The target is 6-carboxy-5,6,7,8-tetrahydropterin synthase from an Armatimonadota bacterium, or possibly one domain of it. The site lies across strands and neighboring loops, with a helix at its edge, and mixes charged groups with nonpolar surface.

Target sequence: MYEIAIEDTFDAAHCLRDYEGSCSNLHGHTYRVRAAFRFRSLADSGLAFDFKKAKDLLKSILDHLDHKYINELSEFSIQNPSAENIARHIFDRIKDQVEQVYSVSVWETPTSCATYFEED

The starting design was a 63-residue minibinder with two helices: NHHHMSEEERQRRIVITQILYRIAQERLQRVLAAGSSPDAEREIAELEEKLRTLEAELAELQQ

Predicted complex (target, then binder):
Amino acid sequence: MYEIAIEDTFDAAHCLRDYEGSCSNLHGHTYRVRAAFRFRSLADSGLAFDFKKAKDLLKSILDHLDHKYINELSEFSIQNPSAENIARHIFDRIKDQVEQVYSVSVWETPTSCATYFEED
Amino acid sequence: NHHHMSEEERQRRIVITQILYRIAQERLQRVLAAGSSPDAEREIAELEEKLRTLEAELAELQQ
């Protein structure tokens, strides 16, 4: 089993709504994102997956979030854009194109991380 | 329910846009301080475009 991982960042504003849907506190972050992929075998090239292709895919997904007030995106109109929900959202977007995605980690600060993963 | 959303929502949008502007500005300062590279030059161009877009948005909101 092989694992490869890549990282990128995006900047966004968000708020976490209370149970009544109210939001009184707006925050901005530079989010760090790590995506990890797992493969049982390598291609004839000796690579599990091309790092450039992985980075381009992640960047294309993060560009949708980057420079946004993410609460107004349809995927966060009901669920709060917590680091946990952002991690799962990014995971699902990667999974749609690369089945071998294992985990997505999201840092709102240098020391605080939420990870969504699926075990196979 | 009636919401007085046009003015209240406009003010909220101004605050959101200002937050995004500060983040992009701070990120630009970090990239400039880190030294030059082809990746850094691309990121600088992207951040400068984001800042121009945000300035235009603020100008529209504050009319």
């Amino acid at each position: 089993m092989y694992e490869i991982a890549i990282e990128d960042t995006f900047d966004a504003a968000h708020c976490l709504r209370d149970y009544e849907g109210s939001c009184s506190n707006l925050h901005g972050h530079t989010y760090r994102v790590r995506a990890a992929f797992r493969f049982r075998s390598l291609a004839d090239s000796g690579l599990a997956f091309d790092f450039k292709k992985a980075k381009d895919l992640l960047k294309s997904i993060l560009d949708h979030l980057d420079h946004k007030y993410i609460n107004e995106l349809s995927e966060f109109s009901i669920q709060n854009p917590s680091a946990e929900n952002i991690a799962r959202h990014i995971f699902d977007r990667i999974k749609d194109q690369v089945e071998q995605v294992y985990s997505v980690s999201v840092w709102e600060t240098p020391t605080s991380c939420a990870t969504y993963f699926e075990e196979d | 329910n009636h919401h007085h959303m046009s003015e209240e929502e406009r003010q909220r949008r101004i605050v959101i846009t200002q937050i995004l502007y500060r983040i992009a500005q701070e990120r630009l300062q970090r990239v400039l301080a880190a030294g030059s590279s082809p990746d850094a030059e691309r990121e600088i161009a992207e951040l400068e475009e984001k800042l121009r877009t945000l300035e235009a948005e603020l100008a529209e909101l504050q009319q």

Every structure and binding effect described here was computed, and none was measured. Each mutant was built from and compared with the working design, the best one up to that point.

## Mutant 1: R13L and L20Q

On the binder's first helix, R13 formed a salt bridge with target E72, while L20 rested against target A12, A13, H67 and K68. With R13L and L20Q, the modelled interaction got much weaker, and no reliable pose emerged. Removing a charge pair and putting a polar amide on a largely nonpolar patch could both have hurt.

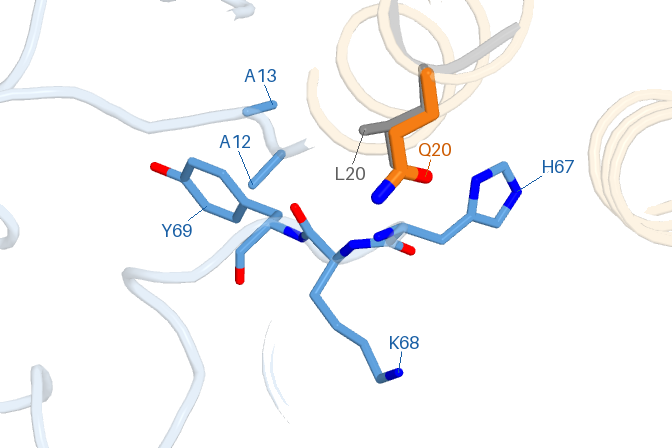
L20Q laid onto the starting pose near target A12, A13, H67 and K68, with the old side chain gray, the new one orange and target residues blue. Throughout, dashed lines are the polar contacts of just the one model drawn; only those that persist from model to model count as bonds in the text.

## Mutant 2: L20Q and R27F

Here L20Q came with R27F, replacing a first-helix arginine that hydrogen-bonded to target T9 and paired with target D11. The calculation disfavored the mutant and could not place it with confidence. Phenylalanine can make neither polar contact, though its effect could not be separated from that of L20Q.

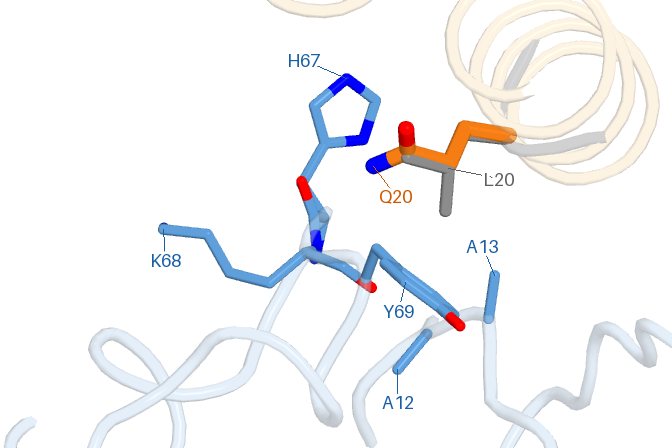
L20Q laid onto the starting pose beside target A12, A13, H67 and K68.

## Mutant 3: R27H and L54V

R27H changed the same partner of target T9 and D11, and L54V shortened a second-helix leucine that grazed target H67. This mutant ranked far higher and became the working design.

Binder H27 hydrogen-bonded to target D11 and lay against both D11 and T30, while V54 settled against target H67. Elsewhere, binder R30 gained a hydrogen bond to target T30, and binder V15 lost touch with target L26. The shorter side chains may have let the helices sit more snugly, but neither mutation was tested alone.

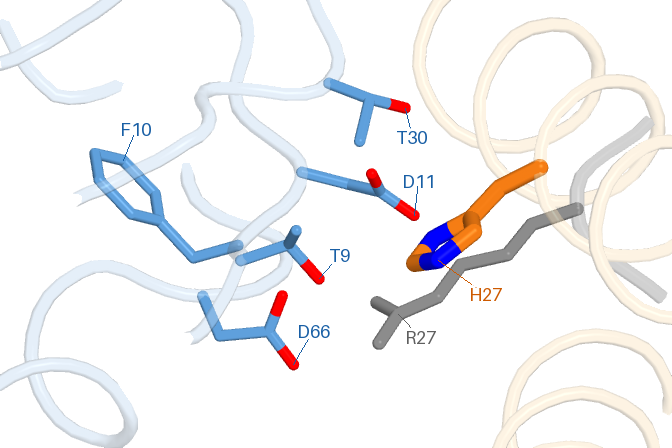
R27H among target T9, F10, D11, T30 and D66.

## Mutant 4: I23S and R30E

Binder I23 lay over target D11, G28 and H29, and binder R30, farther along the first helix, held its hydrogen bond to target T30. The pair I23S and R30E ranked lower.

S23 still touched target G28 and hydrogen-bonded to the H29 backbone, but no longer reached D11. E30 found no lasting partner, and binder I19 lost a contact with target H27. The new hydrogen bond apparently did not repay the lost packing and the lost bond to T30.

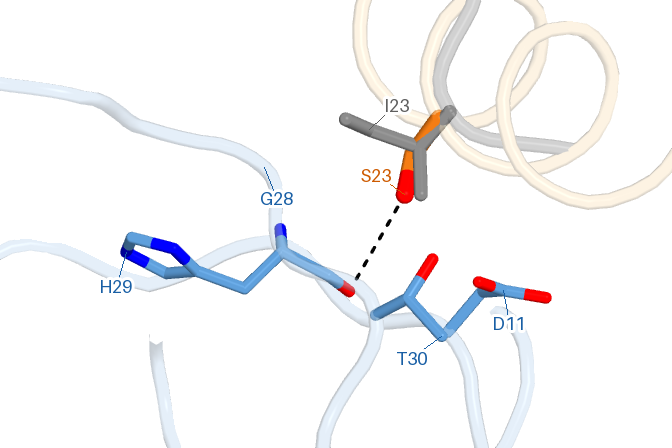
I23S beside target D11, G28, H29 and T30.

## Mutant 5: R12M and I44A

R12M replaced a first-helix arginine that only brushed target Y69, and I44A trimmed a second-helix residue with no stable target contact. The modelled interaction got stronger, and both mutations were carried forward. Neither new side chain touched the target consistently in this model, so the contacts do not explain the gain.

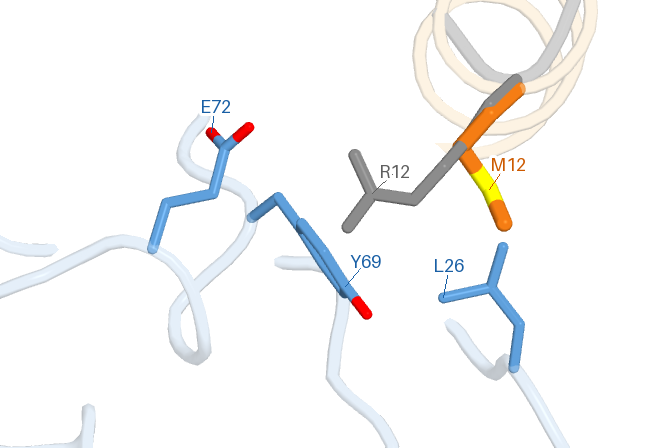
R12M near target L26, Y69 and E72.

## Mutant 6: L20Q and E46K

Binder L20, still against target A12, A13, H67 and K68, again became glutamine. E46K reversed the charge of a second-helix glutamate paired with target K59. The mutant was strongly disfavored by the calculation and had no dependable pose. Two facing lysines could repel, but L20Q had now appeared with different partners in several lower-ranking mutants, making it a likely contributor.

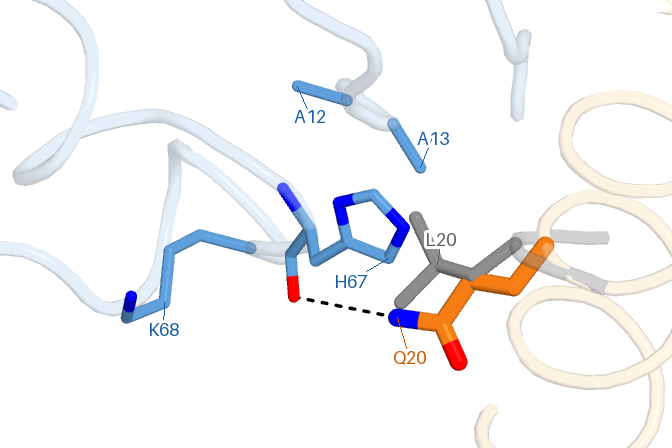
L20Q with target A12, A13, H67 and K68.

## Mutant 7: I16L, I19M and E46D

On the first helix, I16 touched target L26 and Y69, and I19 touched L26. I16L and I19M reshaped these side chains, while E46D shortened the binder's partner for target K59. The result ranked far lower.

L16 kept the same neighbors, M19 spread across target L26, H27 and G28, and D46 no longer held K59. Meanwhile, binder L20 lost target A13 and K68, and binder I23 lost target H29. The reshaped side chains may have nudged the helix out of its seat, spoiling the packing nearby.

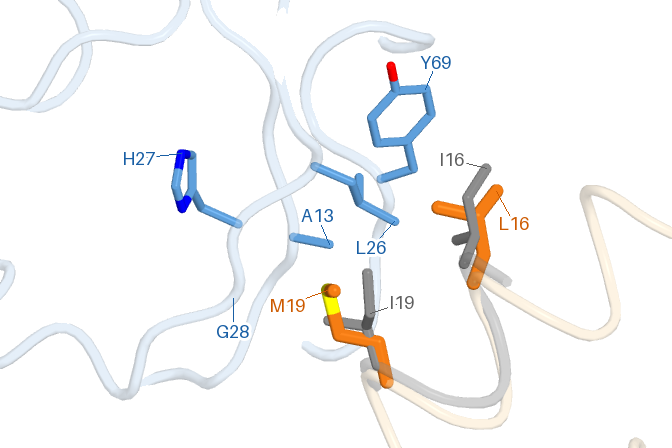
I19M and I16L near target A13, L26, H27, G28 and Y69.

## Mutant 8: E46N and L47H

Both mutations fell on the second helix. E46N neutralized the partner of target K59, and L47H replaced a leucine at the fringe of target D11. The modelled interaction got weaker.

N46 made no persistent contact, and H47 remained only marginally in touch with D11. The salt bridge was the visible loss, but histidine might also have suited the binder's own packing less well than leucine.

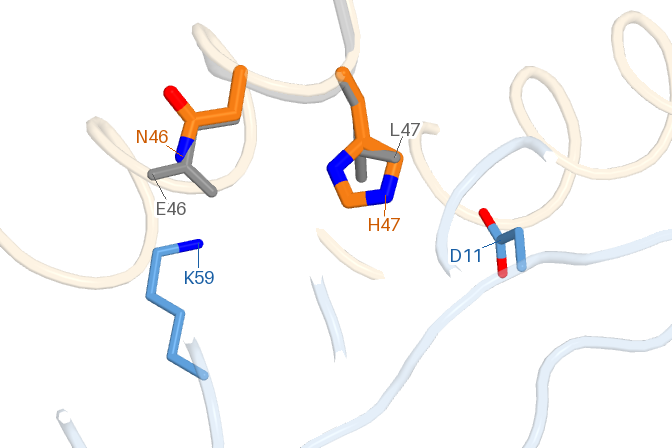
L47H and E46N with target D11 and K59.

## Mutant 9: L20N and H27T

L20N put a small amide in place of the leucine facing target A12, A13, H67 and K68. H27T replaced the binder histidine that bonded to target D11 and leaned on T30. The mutant fell far down the ranking, with no trustworthy pose. Both new side chains probably covered their patches poorly, and asparagine and threonine also tend to be weak helix formers.

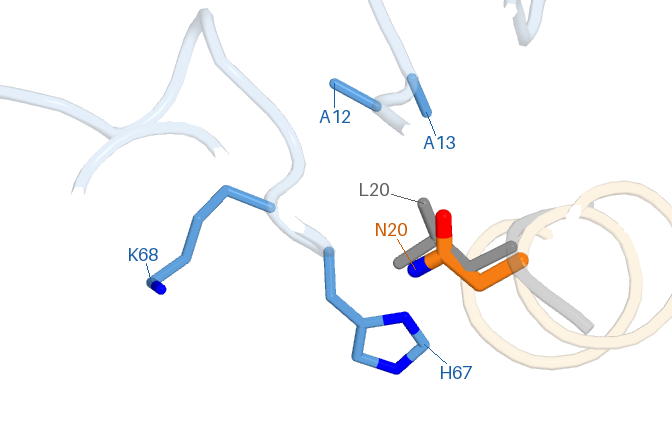
L20N laid onto the working design's pose near target A12, A13, H67 and K68.

## Mutant 10: E46S and T53D

E46S removed the binder's charge opposite target K59, and T53D added one at a second-helix position with no regular target contact. The ranking was essentially unchanged, and the working design stayed as it was.

Neither new residue engaged the target. The salt bridge to K59 thus looked dispensable, suggesting that its loss alone did not account for mutants 6, 7 and 8.

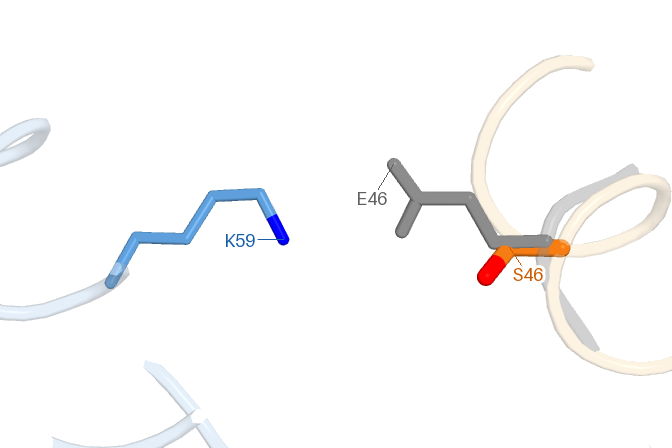
E46S opposite target K59.

## Mutant 11: R13K and R30Y

R13K kept a positive charge on the binder's partner for target E72, while R30Y put an aromatic ring in place of the arginine bonded to target T30. The calculation disfavored this combination. Neither replacement held a stable contact. Arginine's reach and broad hydrogen-bonding tip may matter at one or both positions.

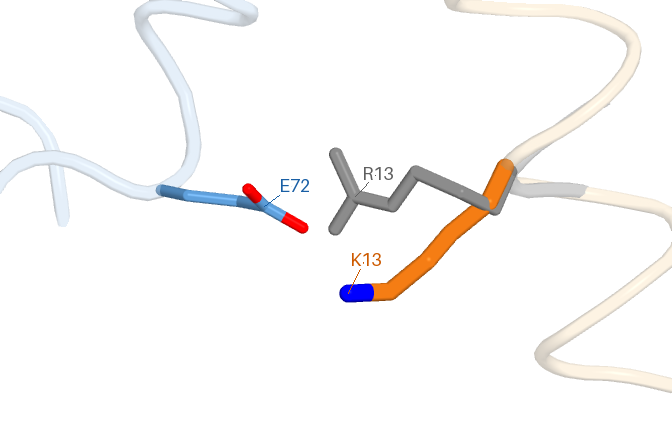
R13K beside target E72.

## Mutant 12: I19T, A24H and E46S

I19T made a binder residue on target L26 smaller and more polar. A24H enlarged a first-helix alanine that scarcely reached target D11, and E46S again removed the partner of target K59. This mutant ranked higher and took over as the working design.

T19 still touched L26, S46 had no lasting contact, and binder L20 lost target K68. H24 lay against target D11 and H67 and hydrogen-bonded to both, as a ring able to donate and accept hydrogen bonds can. That bridge is a plausible source of the gain, although A24H was never isolated.

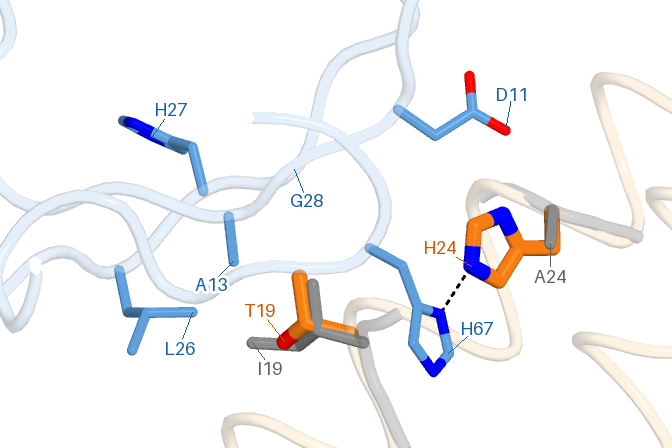
I19T and A24H among target D11, A13, L26, H27, G28 and H67.

## Mutant 13: M12R and I23V

In the working design, binder M12 now rested on target L26 and Y69. M12R restored the original arginine, and I23V trimmed the residue over target D11, G28 and H29. The modelled interaction stayed about as strong, and neither mutation was kept.

R12 only skimmed target Y69 and E72, V23 preserved the isoleucine's contacts, and binder L20 regained target K68. Valine seemed to offer enough nonpolar bulk where serine had not.

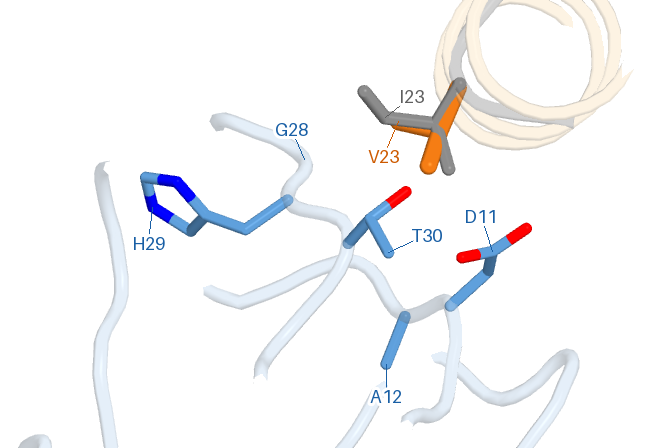
I23V over target D11, A12, G28, H29 and T30.

## Mutant 14: H4G and E57Q

H4G altered the binder's N-terminal loop and E57Q its second helix, at positions that did not steadily touch the target. The calculation had no real preference, so the working design was retained. The new residues also stayed clear of the target, which probably explains the indifference.

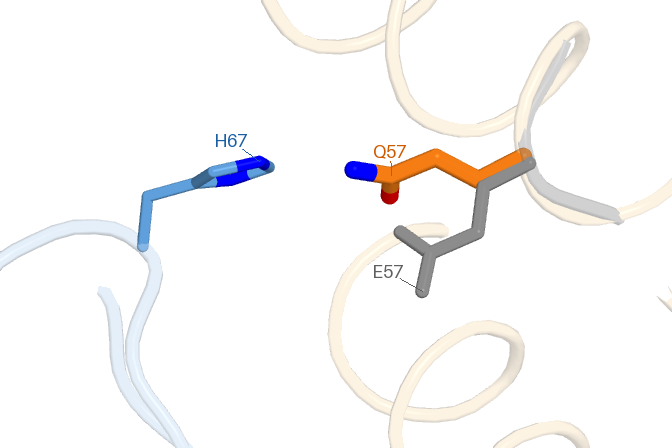
E57Q with target H67.

## Mutant 15: R13Y, L20M and T53N

R13Y replaced the binder's partner for target E72, L20M changed the leucine on target A12, A13 and H67, and T53N altered a threonine just within reach of H67. The mutant ranked lower.

Y13 lay against E72 and hydrogen-bonded to it, without the charge pairing. M20 touched target A12, H67 and K68 but missed A13. N53 made no firm contact, and binder M12 lost target Y69. Nonpolar methionine allowed a recognizable interface, but it may have fit less neatly than leucine, and the lost salt bridge may also have counted.

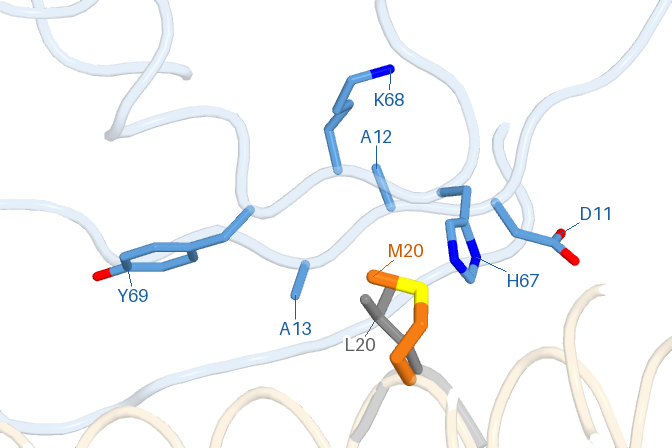
L20M among target D11, A12, A13, H67, K68 and Y69.

## Mutant 16: L20E, H24E and K50R

L20E put an acid over target A12, A13 and H67, and H24E put another in place of the bridge between target D11 and H67. K50R swapped the second-helix lysine paired with target D66. The modelled interaction got much weaker, and the pose was left uncertain. Burying a charge at binder position 20 and placing another beside acidic D11 are likelier causes than the conservative K50R.

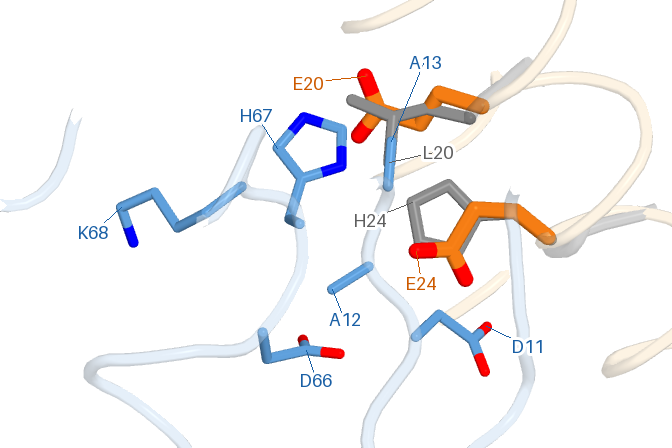
L20E and H24E laid onto the working design's pose near target D11, A12, A13, D66, H67 and K68.

## The resulting design

The best design was mutant 12, carrying R12M, I19T, A24H, R27H, I44A, E46S and L54V. It ranked far above the start and had a confidently predicted interface.

Final sequence: NHHHMSEEERQMRIVITQTLYRIHQEHLQRVLAAGSSPDAEREAASLEEKLRTVEAELAELQQ

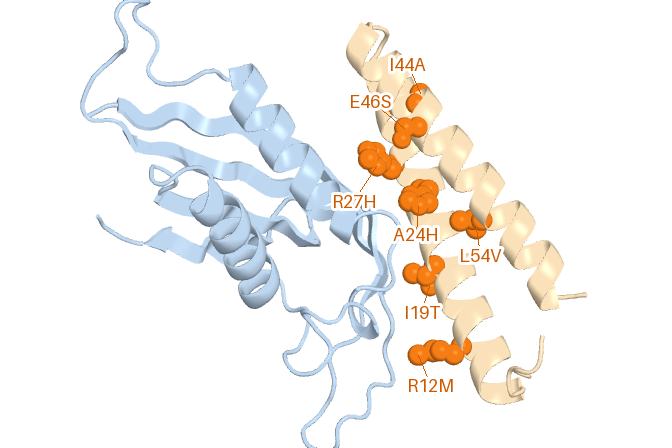
The final complex, with the target pale blue, the binder pale orange and side chains that differ from the start as orange spheres.

## What this target wants

The predictions favor a binder whose first helix carries most of the interface, with a nonpolar center. Leucine at position 20 covers target A12, A13 and H67, and isoleucine or valine at 23 covers target D11, G28 and H29. Binder M12, I16 and T19 extend the packing over target L26 and Y69.

Around that center, the calculation favors histidines at binder positions 24 and 27, both hydrogen-bonded to target D11, with H24 also bonding to target H67. Arginines at 13 and 30 reach target E72 and T30, and binder K50 pairs with target D66. The salt bridge to target K59 appears optional.

The predictions argue against polar or charged residues at binder position 20, serine at 23, an acid at 24 and replacing the arginines at 13 and 30. Because mutations always came in groups, these preferences are inferences, best supported at position 20, where every replacement belonged to a lower-ranking mutant.